The target, gamma-soluble NSF attachment protein (possibly a single domain of it): MAAQKINEGLEHLAKAEKYLKTGFLKWKPDYDSAASEYGKAAVAFKNAKQFEQAKDACLREAVAHENNRALFHAAKAYEQAGMMLKVSNTVSKWLWRYSELANS

The starting antibody Fv: VH: QVQLVQSGAEVKKPGSSVKVSCRASGGTFDDYLISWVRQAPGQGLEWMGGIDPESGSTHYAQKFQGRVTITADASTSTAYMELSSLRSEDTAVYYCARFTGYYDLFSGRHIRAMDYWGQGTLVTVSS VL: AIRMTQSPSSVSASVGDRVTITCRASQSIGYELAWYQQKPGKAPKLLIYSADRLESGVPSRFSGSGSGTDFTLTISSLQPEDFATYYCQQNSDSDLTFGPGTKVDIK

Computed backbone of the complex, before any changes:
């Protein structure tokens, strides 16, 4: 059960990475679809109680939304990442990560 | 372990065509692009073009437009490069290479490189 | 097409030497540059991608730096297996181009 949910999360990560592929021409990646798949990965990892992986997937979702200039959705994904930290670990780990992303 | 195995050496007459094959193994053929690069004896590397096997989309270096045709067959995990109207200056080793391209979310960089290369195919054009 | 130049065209060096190879692009290519090593009779091998990122399995004595138009490949302590020709390659344009190469020979 947990192993199946972990594999499901990994499959969604792989799908998200495919939407970030580019070709010989430098076209804009499909950030919207990538964000969607990262969100699905986060849910699968959360359901498997893999909260560090769920947090990482939420952060990737947030950055994908930022690249798509969907800042409201990015903020909500960052909030979800913070919630994953609270469930699994100390707030300090989330604050370090958030500070890095905000200062870039 | 991605491996690219190319067809054997060929000797051709001026005016003819050559078709070099490149068989991929150890990975998912549709997940990456295939480039073709040649190197004349004692010379540097020259990019010819490439293909996205998933979509069939091709891109050719301007120098080779009209003479090069690149194709792929997903069922055999094989890419092909055909060069027509051969001349003696087309004598070279022809390489295929896996071309990886993606957007790195956190750094904001487009990552593009040829990370795995075939062994090369010598094509000799002589009258 | 973006023109690439390399300097020097060749260098003679001893084992243990620090070797520096320069690559220049005719226009800004950001970080979209790769370095390849080629030994006689062999296919090129990727060393550095995105100007400064080391490919997996490549020894840490190799490093890349630069952005825009000026790039450097450095071998911190030359080893016998490093005697080869080194090519830079821009991948910013759809018509990819290589530098002319730099041959590193034993002194």
């Amino acid at each position: 059960m947990a192993a199946q949910k972990i594999n499901e999360g990994l499959e969604h990560l792989a799908k998200a990475e495919k939407y970030l592929k580019t070709g010989f021409l430098k076209w804009k990646p499909d950030y919207d679809s990538a964000a969607s798949e990262y969100g699905k990965a986060a849910v699968a990892f959360k359901n498997a109680k893999q909260f560090e992986q769920a947090k990482d997937a939420c952060l990737r979702e947030a950055v994908a939304h930022e690249n798509n200039r969907a800042l409201f959705h990015a903020a909500k994904a960052y909030e979800q990442a913070g919630m994953m930290l609270k469930v699994s670990n100390t707030v300090s780990k989330w604050l370090w990560r958030y500070s890095e992303l905000a200062n870039s | 372990q991605v491996q690219l195995v190319q067809s054997g050496a060929e000797v051709k007459k001026p005016g003819s065509s050559v078709k070099v094959s490149c068989r991929a193994s150890g990975g998912t053929f549709d997940d990456y692009l295939i480039s073709w690069v040649r190197q004349a004896p004692g010379q540097g590397l020259e990019w010819m073009g490439g293909i996205d096997p998933e979509s069939g989309s091709t891109h050719y270096a301007q120098k080779f437009q009209g003479r090069v045709t690149i194709t792929a067959d997903a069922s055999t995990s094989t890419a092909y490069m055909e060069l027509s109207s051969l001349r003696s200056e087309d004598t070279a080793v022809y390489y295929c290479a896996r071309f990886t391209g993606y957007y790195d979310l956190f750094s904001g960089r487009h990552i593009r490189a040829m990370d795995y290369w075939g062994q090369g195919t010598l094509v000799t054009v002589s009258s | 097409a973006i023109r690439m130049t390399q300097s020097p065209s060749s260098v003679s060096a001893s084992v243990g030497d620090r070797v520096t190879i320069t690559c220049r692009a005719s226009q800004s290519i950001g970080y979209e540059l790769a370095w390849y090593q080629q030994k006689p009779g062999k296919a090129p091998k990727l060393l550095i991608y995105s100007a400064d990122r080391l490919e997996s399995g490549v020894p840490s004595r190799f490093s890349g730096s630069g952005s825009g138009t000026d790039f450097t490949l450095t071998i911190s302590s030359l080893q016998p297996e490093d005697f080869a020709t080194y090519y830079c390659q821009q991948n910013s344009d759809s018509d990819l181009t290589f530098g002319p190469g730099t041959k590193v020979d034993i002194k």

The site combined a loop, K21 to P29, with a helical surface that included L20, Y31, Y38, R60, V63, A64 and N67. Heavy-chain residues and positions carry the prefix H:, light-chain ones L:, and target residues none; numbering is sequential along each chain. All structures and binding effects here were computed, not measured in a laboratory.

## Round 1: H:33 and H:110

The mutations were L to D at position H:33, in CDR-H1, and H to Y at position H:110, in CDR-H3. The leucine had packed against G23 and F24, the histidine against K26. The pair was expected to enhance affinity and was kept.

H:D33 hydrogen-bonded to the F24 backbone while still touching that residue. H:Y110 lay against K28 and P29 and hydrogen-bonded to Y31. Nearby, H:S57 bonded to the F24 backbone as H:R112 let go. Polar groups plausibly suited this exposed backbone, though neither mutation could be credited alone.

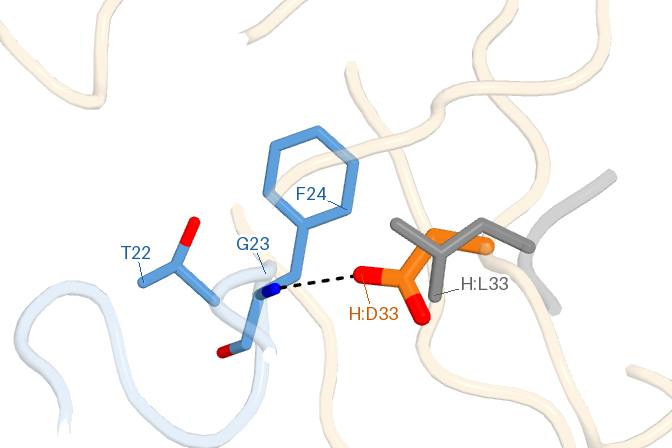
L to D at position H:33 near T22, G23 and F24, with the old side chain gray, the new one orange and target residues blue. In every panel, a dashed line is a polar contact in that particular model; only those that persist from model to model count as bonds in the text.

## Round 2: H:105 and H:106

In CDR-H3, L to I at position H:105 accompanied F to M at position H:106. The leucine had contacted L20, Y38, R60, V63 and A64, the phenylalanine R60 and V63. The predicted effect was positive, and both were carried forward.

H:I105 kept the leucine's partners except Y38, and H:M106 touched only R60. Their shapes may have fitted the helices more comfortably, but the contacts did not explain the gain.

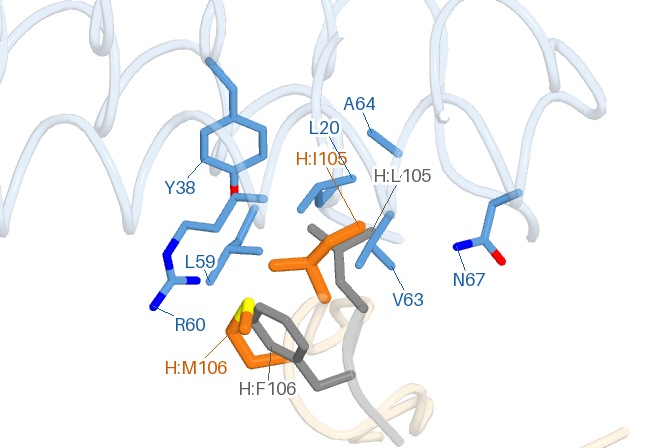
L to I at position H:105 and F to M at position H:106, near L20, R60, V63 and A64.

## Round 3: H:99 and H:105

F to M at position H:99 replaced a CDR-H3 ring resting on F24 and W27, while I to F at position H:105 replaced the side chain against L20, R60, V63 and A64. The calculation strongly disfavored the pair, which was dropped.

No reliable binding arrangement emerged. Lost aromatic packing at the loop or crowding at the helices could have been responsible.

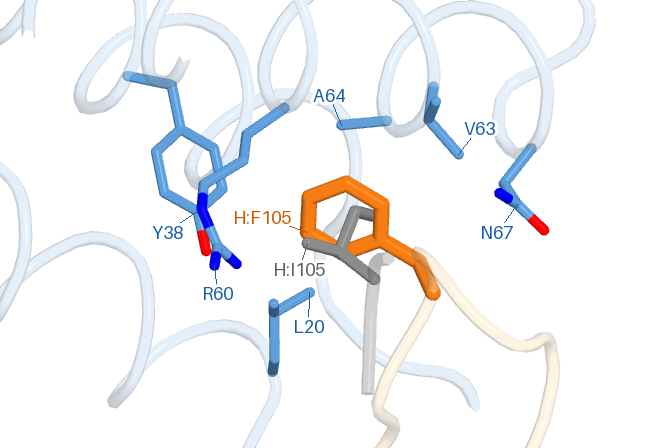
I to F at position H:105, near L20, Y38, V63 and A64.

## Round 4: L:91

N to Q at position L:91 lengthened a CDR-L3 amide that only grazed W27. Predicted affinity was essentially unchanged, so the asparagine stayed. Glutamine was just as peripheral, which probably explained the indifference.

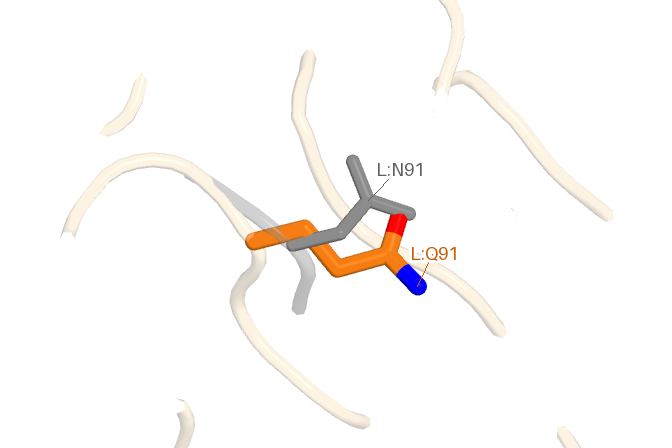
N to Q at position L:91, with no target residue close enough to be drawn.

## Round 5: H:33 and H:51

D to L at position H:33 was combined with I to W at position H:51, in CDR-H2. The aspartate had bonded to the F24 backbone; the isoleucine had scarcely reached F24. This variant came out far behind the best design so far in the prediction and was discarded.

Leucine packed on G23 and F24 without the hydrogen bond, and tryptophan remained marginal. H:D52 and H:S55 lost L25, and H:S57 lost its bond to F24. The missing aspartate, or the bulky tryptophan distorting CDR-H2, may have loosened the grip on the loop.

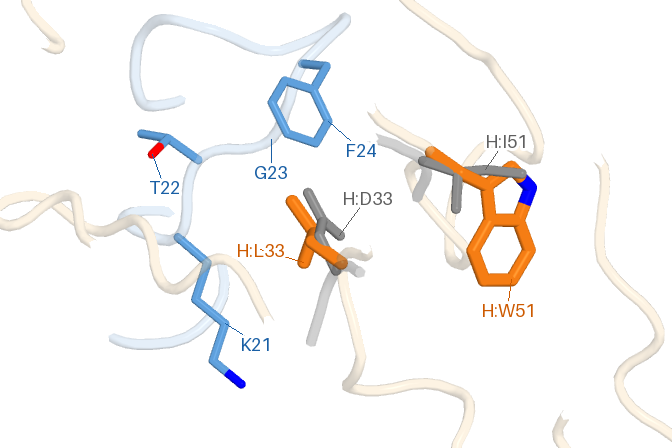
D to L at position H:33 and I to W at position H:51, near G23 and F24.

## Round 6: H:110

Y to F at position H:110 removed the hydroxyl from a side chain that had touched K28 and P29 and hydrogen-bonded to Y31. The calculation favored this mutation, and it joined the best design so far.

The ring now packed on T22 and P29, while H:H59 gained a hydrogen bond to the F24 backbone. The bond to Y31 was evidently dispensable. A hydroxyl pays a price for leaving water, and without it the ring may have settled better.

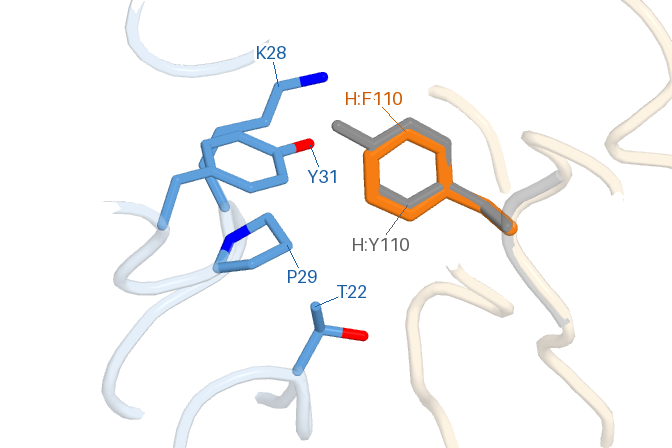
Y to F at position H:110, near T22, K28, P29 and Y31.

## Round 7: H:52 and L:94

D to L at position H:52, in CDR-H2, came with S to D at position L:94, in CDR-L3. The old residues had touched L25 and W27, respectively. Together they were expected to reduce affinity sharply, and neither was kept.

The pose shifted: H:L52 met G23 and F24, L:D94 met L25, and H:D33 lost its hold on F24. A new charge beside nonpolar loop residues may have been costly, although the leucine could also have driven the shift.

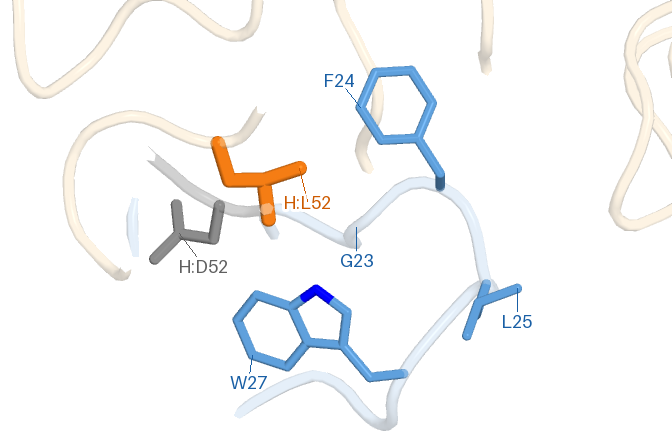
D to L at position H:52, near G23, F24, L25 and W27.

## Round 8: H:102

Y to F at position H:102 altered a CDR-H3 ring lying against K21. The predicted effect was neutral, and tyrosine remained.

Phenylalanine kept that packing and made a backbone hydrogen bond to T22, while H:H59 lost contact with F24. The hydroxyl seemed to matter little.

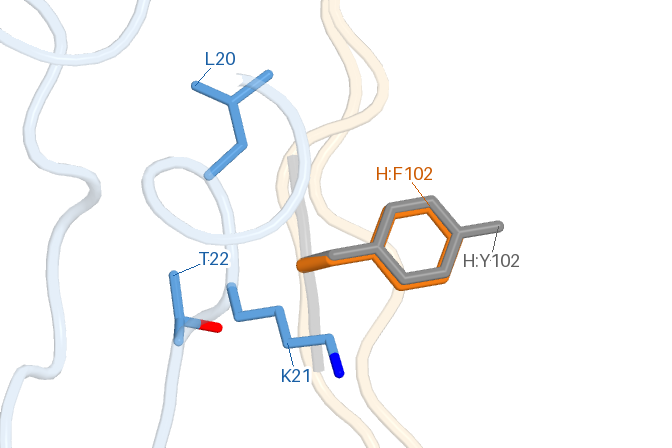
Y to F at position H:102, near L20, K21 and T22.

## Round 9: H:33 and H:103

D to T at position H:33 was paired with Y to M at position H:103. The aspartate had bonded to the F24 backbone. The CDR-H3 tyrosine had packed on P29, Y31 and N67, hydrogen-bonding to N67 and, backbone to backbone, to L20. The pair came out behind in the prediction and was set aside.

Threonine touched F24 without bonding to it. Methionine preserved the other contacts but lost N67, and H:D52 moved from L25 to G23 and F24. Either lost polar interaction could have contributed.

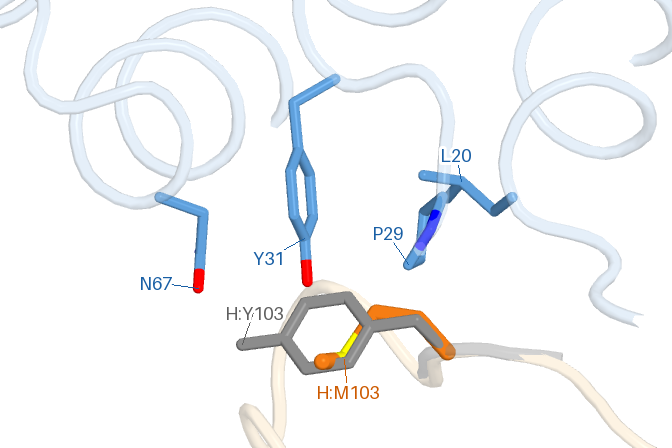
Y to M at position H:103, near L20, P29, Y31 and N67.

## Round 10: H:31

D to Q at position H:31 neutralized a CDR-H1 residue that by now only brushed K21. The calculation showed no clear preference, so aspartate stayed.

H:Q31 formed a backbone hydrogen bond to K21, while H:H59 lost its bond to F24. The charge appeared unimportant at this edge.

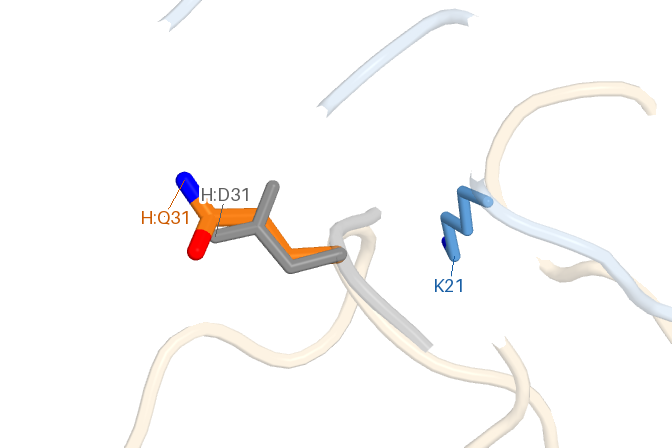
D to Q at position H:31, near K21.

## Round 11: H:105

I to V at position H:105 shortened the side chain facing L20, R60, V63 and A64. It came out about level in the prediction, and isoleucine was retained.

Valine touched Y38, R60 and V63, and H:H59 slipped off F24. The largely nonpolar patch apparently accepted either branched side chain.

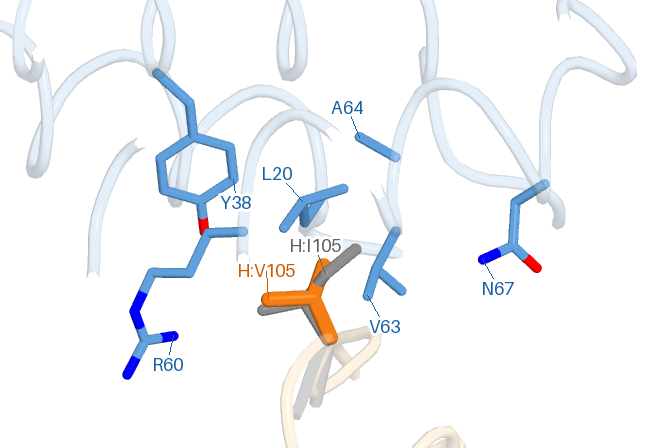
I to V at position H:105, near L20, Y38, R60, V63 and A64.

## Round 12: H:101 and L:94

G to K at position H:101 was tried with S to N at position L:94. The CDR-H3 glycine had bonded backbone to backbone with T22, and the serine had touched W27. The predicted effect was strongly negative, and both were rejected.

The complex could not be modelled with confidence. Lysine may have obstructed the close backbone approach that glycine allowed, but the asparagine could not be cleared of blame.

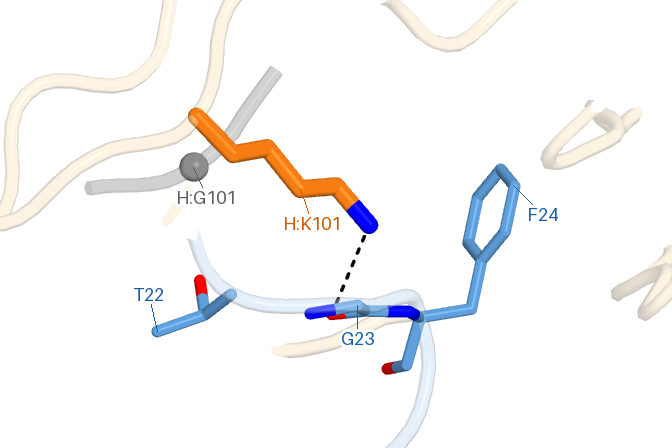
G to K at position H:101, near T22, G23 and F24.

## Round 13: H:34 and H:59

The mutations were I to T at position H:34, in CDR-H1, and H to R at position H:59, in CDR-H2. The isoleucine had hardly touched F24; the histidine had packed on it and bonded to its backbone. Affinity was expected to stay much the same, and neither was adopted.

Threonine stayed marginal, and arginine reproduced the histidine's contacts, suggesting that either could serve. H:S57 lost its bond to F24, while H:D31 regained one to K21.

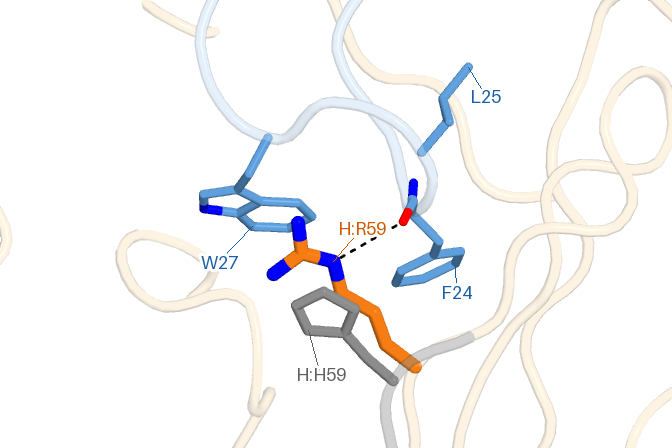
H to R at position H:59, near F24, L25 and W27.

## Round 14: H:102 and H:106

Y to T at position H:102 went with M to W at position H:106. The old residues had packed on K21 and R60, respectively. The calculation disfavored the combination, so it was not kept.

Threonine exchanged K21 packing for a hydrogen bond to the L20 backbone, tryptophan touched L59 and R60, and H:H59 left F24. The lost ring or the added bulk may have outweighed the new contacts.

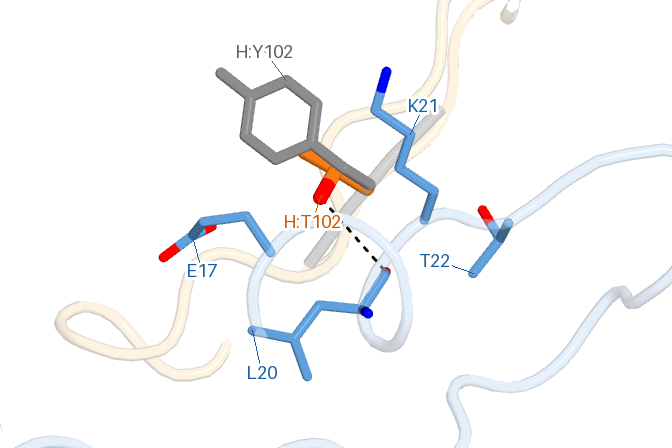
Y to T at position H:102, near E17, L20, K21 and T22.

## Round 15: H:33 and H:105

D to Y at position H:33 and I to P at position H:105 replaced the aspartate bonded to F24 and the isoleucine against the helices. A large reduction in affinity was expected, and the pair was dropped.

No dependable pose was found. Tyrosine may have crowded the target loop, or proline, which restricts the backbone, may have bent CDR-H3.

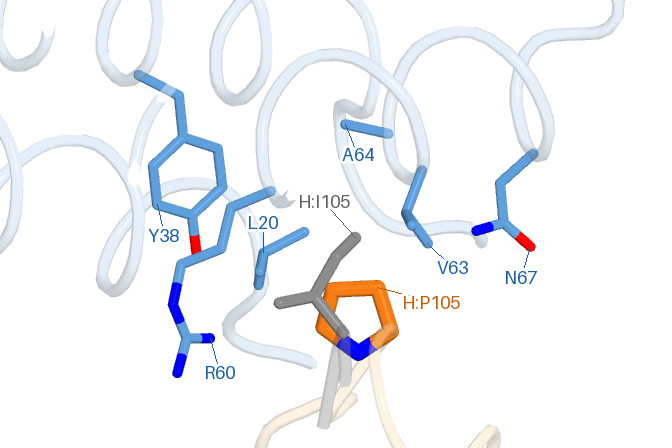
I to P at position H:105, near L20, R60, V63 and A64.

## Round 16: H:52 and L:91

D to Y at position H:52 was combined with N to S at position L:91. The aspartate had touched L25, and the asparagine had skimmed W27. The predicted effect was negligible, leaving the best design so far in place.

Tyrosine packed on L25 as H:S55 lost that contact, and serine stayed peripheral. Position H:52 apparently needed neither a charge nor a small side chain.

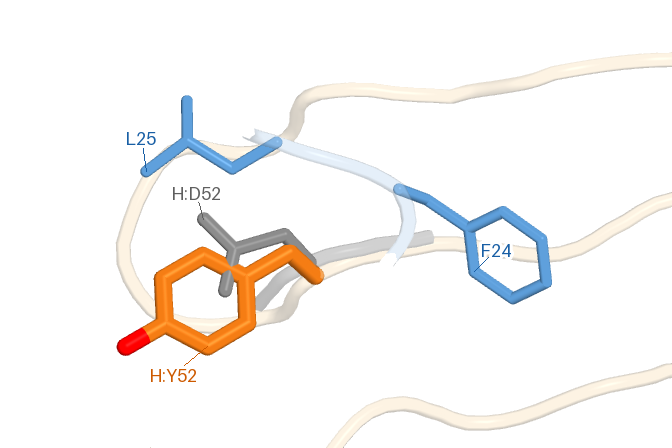
D to Y at position H:52, near F24 and L25.

## What the predictions favor

The best design came from round 6 and carried H:D33, H:I105, H:M106 and H:F110. It came out far ahead of the start in the prediction, with a confidently modelled interface.

Its sequence: VH: QVQLVQSGAEVKKPGSSVKVSCRASGGTFDDYDISWVRQAPGQGLEWMGGIDPESGSTHYAQKFQGRVTITADASTSTAYMELSSLRSEDTAVYYCARFTGYYDIMSGRFIRAMDYWGQGTLVTVSS VL: AIRMTQSPSSVSASVGDRVTITCRASQSIGYELAWYQQKPGKAPKLLIYSADRLESGVPSRFSGSGSGTDFTLTISSLQPEDFATYYCQQNSDSDLTFGPGTKVDIK

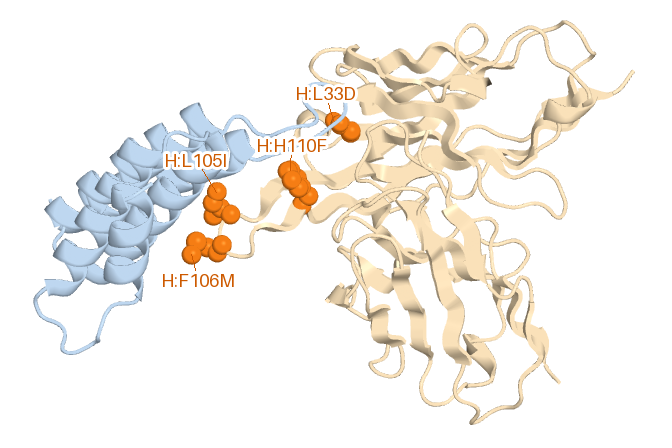
The whole final complex, with the target pale blue, the binder pale orange and side chains that differ from the start as orange spheres.

At the target loop, the predictions favored polar partners for the F24 backbone, notably H:D33 supported by H:S57 and H:H59. Aromatic packing came from H:W47 and H:F99 on F24, and from H:F110 on T22 and P29, where phenylalanine was preferred to tyrosine. Small residues, H:G101 and L:S94, sat against T22 and W27.

Toward the helices, the favored design used H:Y103 to reach N67, a branched aliphatic residue at H:105 (isoleucine or valine), and flexible H:M106 against R60. Either tyrosine or phenylalanine served at H:102, and the substitutions tried at H:31, H:34, H:59 and L:91 made little predicted difference.

The calculations argued against replacing H:D33, H:F99, H:G101, H:Y103 or L:S94, against tryptophan at H:51 or H:106, leucine at H:52 or threonine at H:102, and against phenylalanine or proline at H:105. Each of these warnings came from paired mutations, so the individual blame remained uncertain.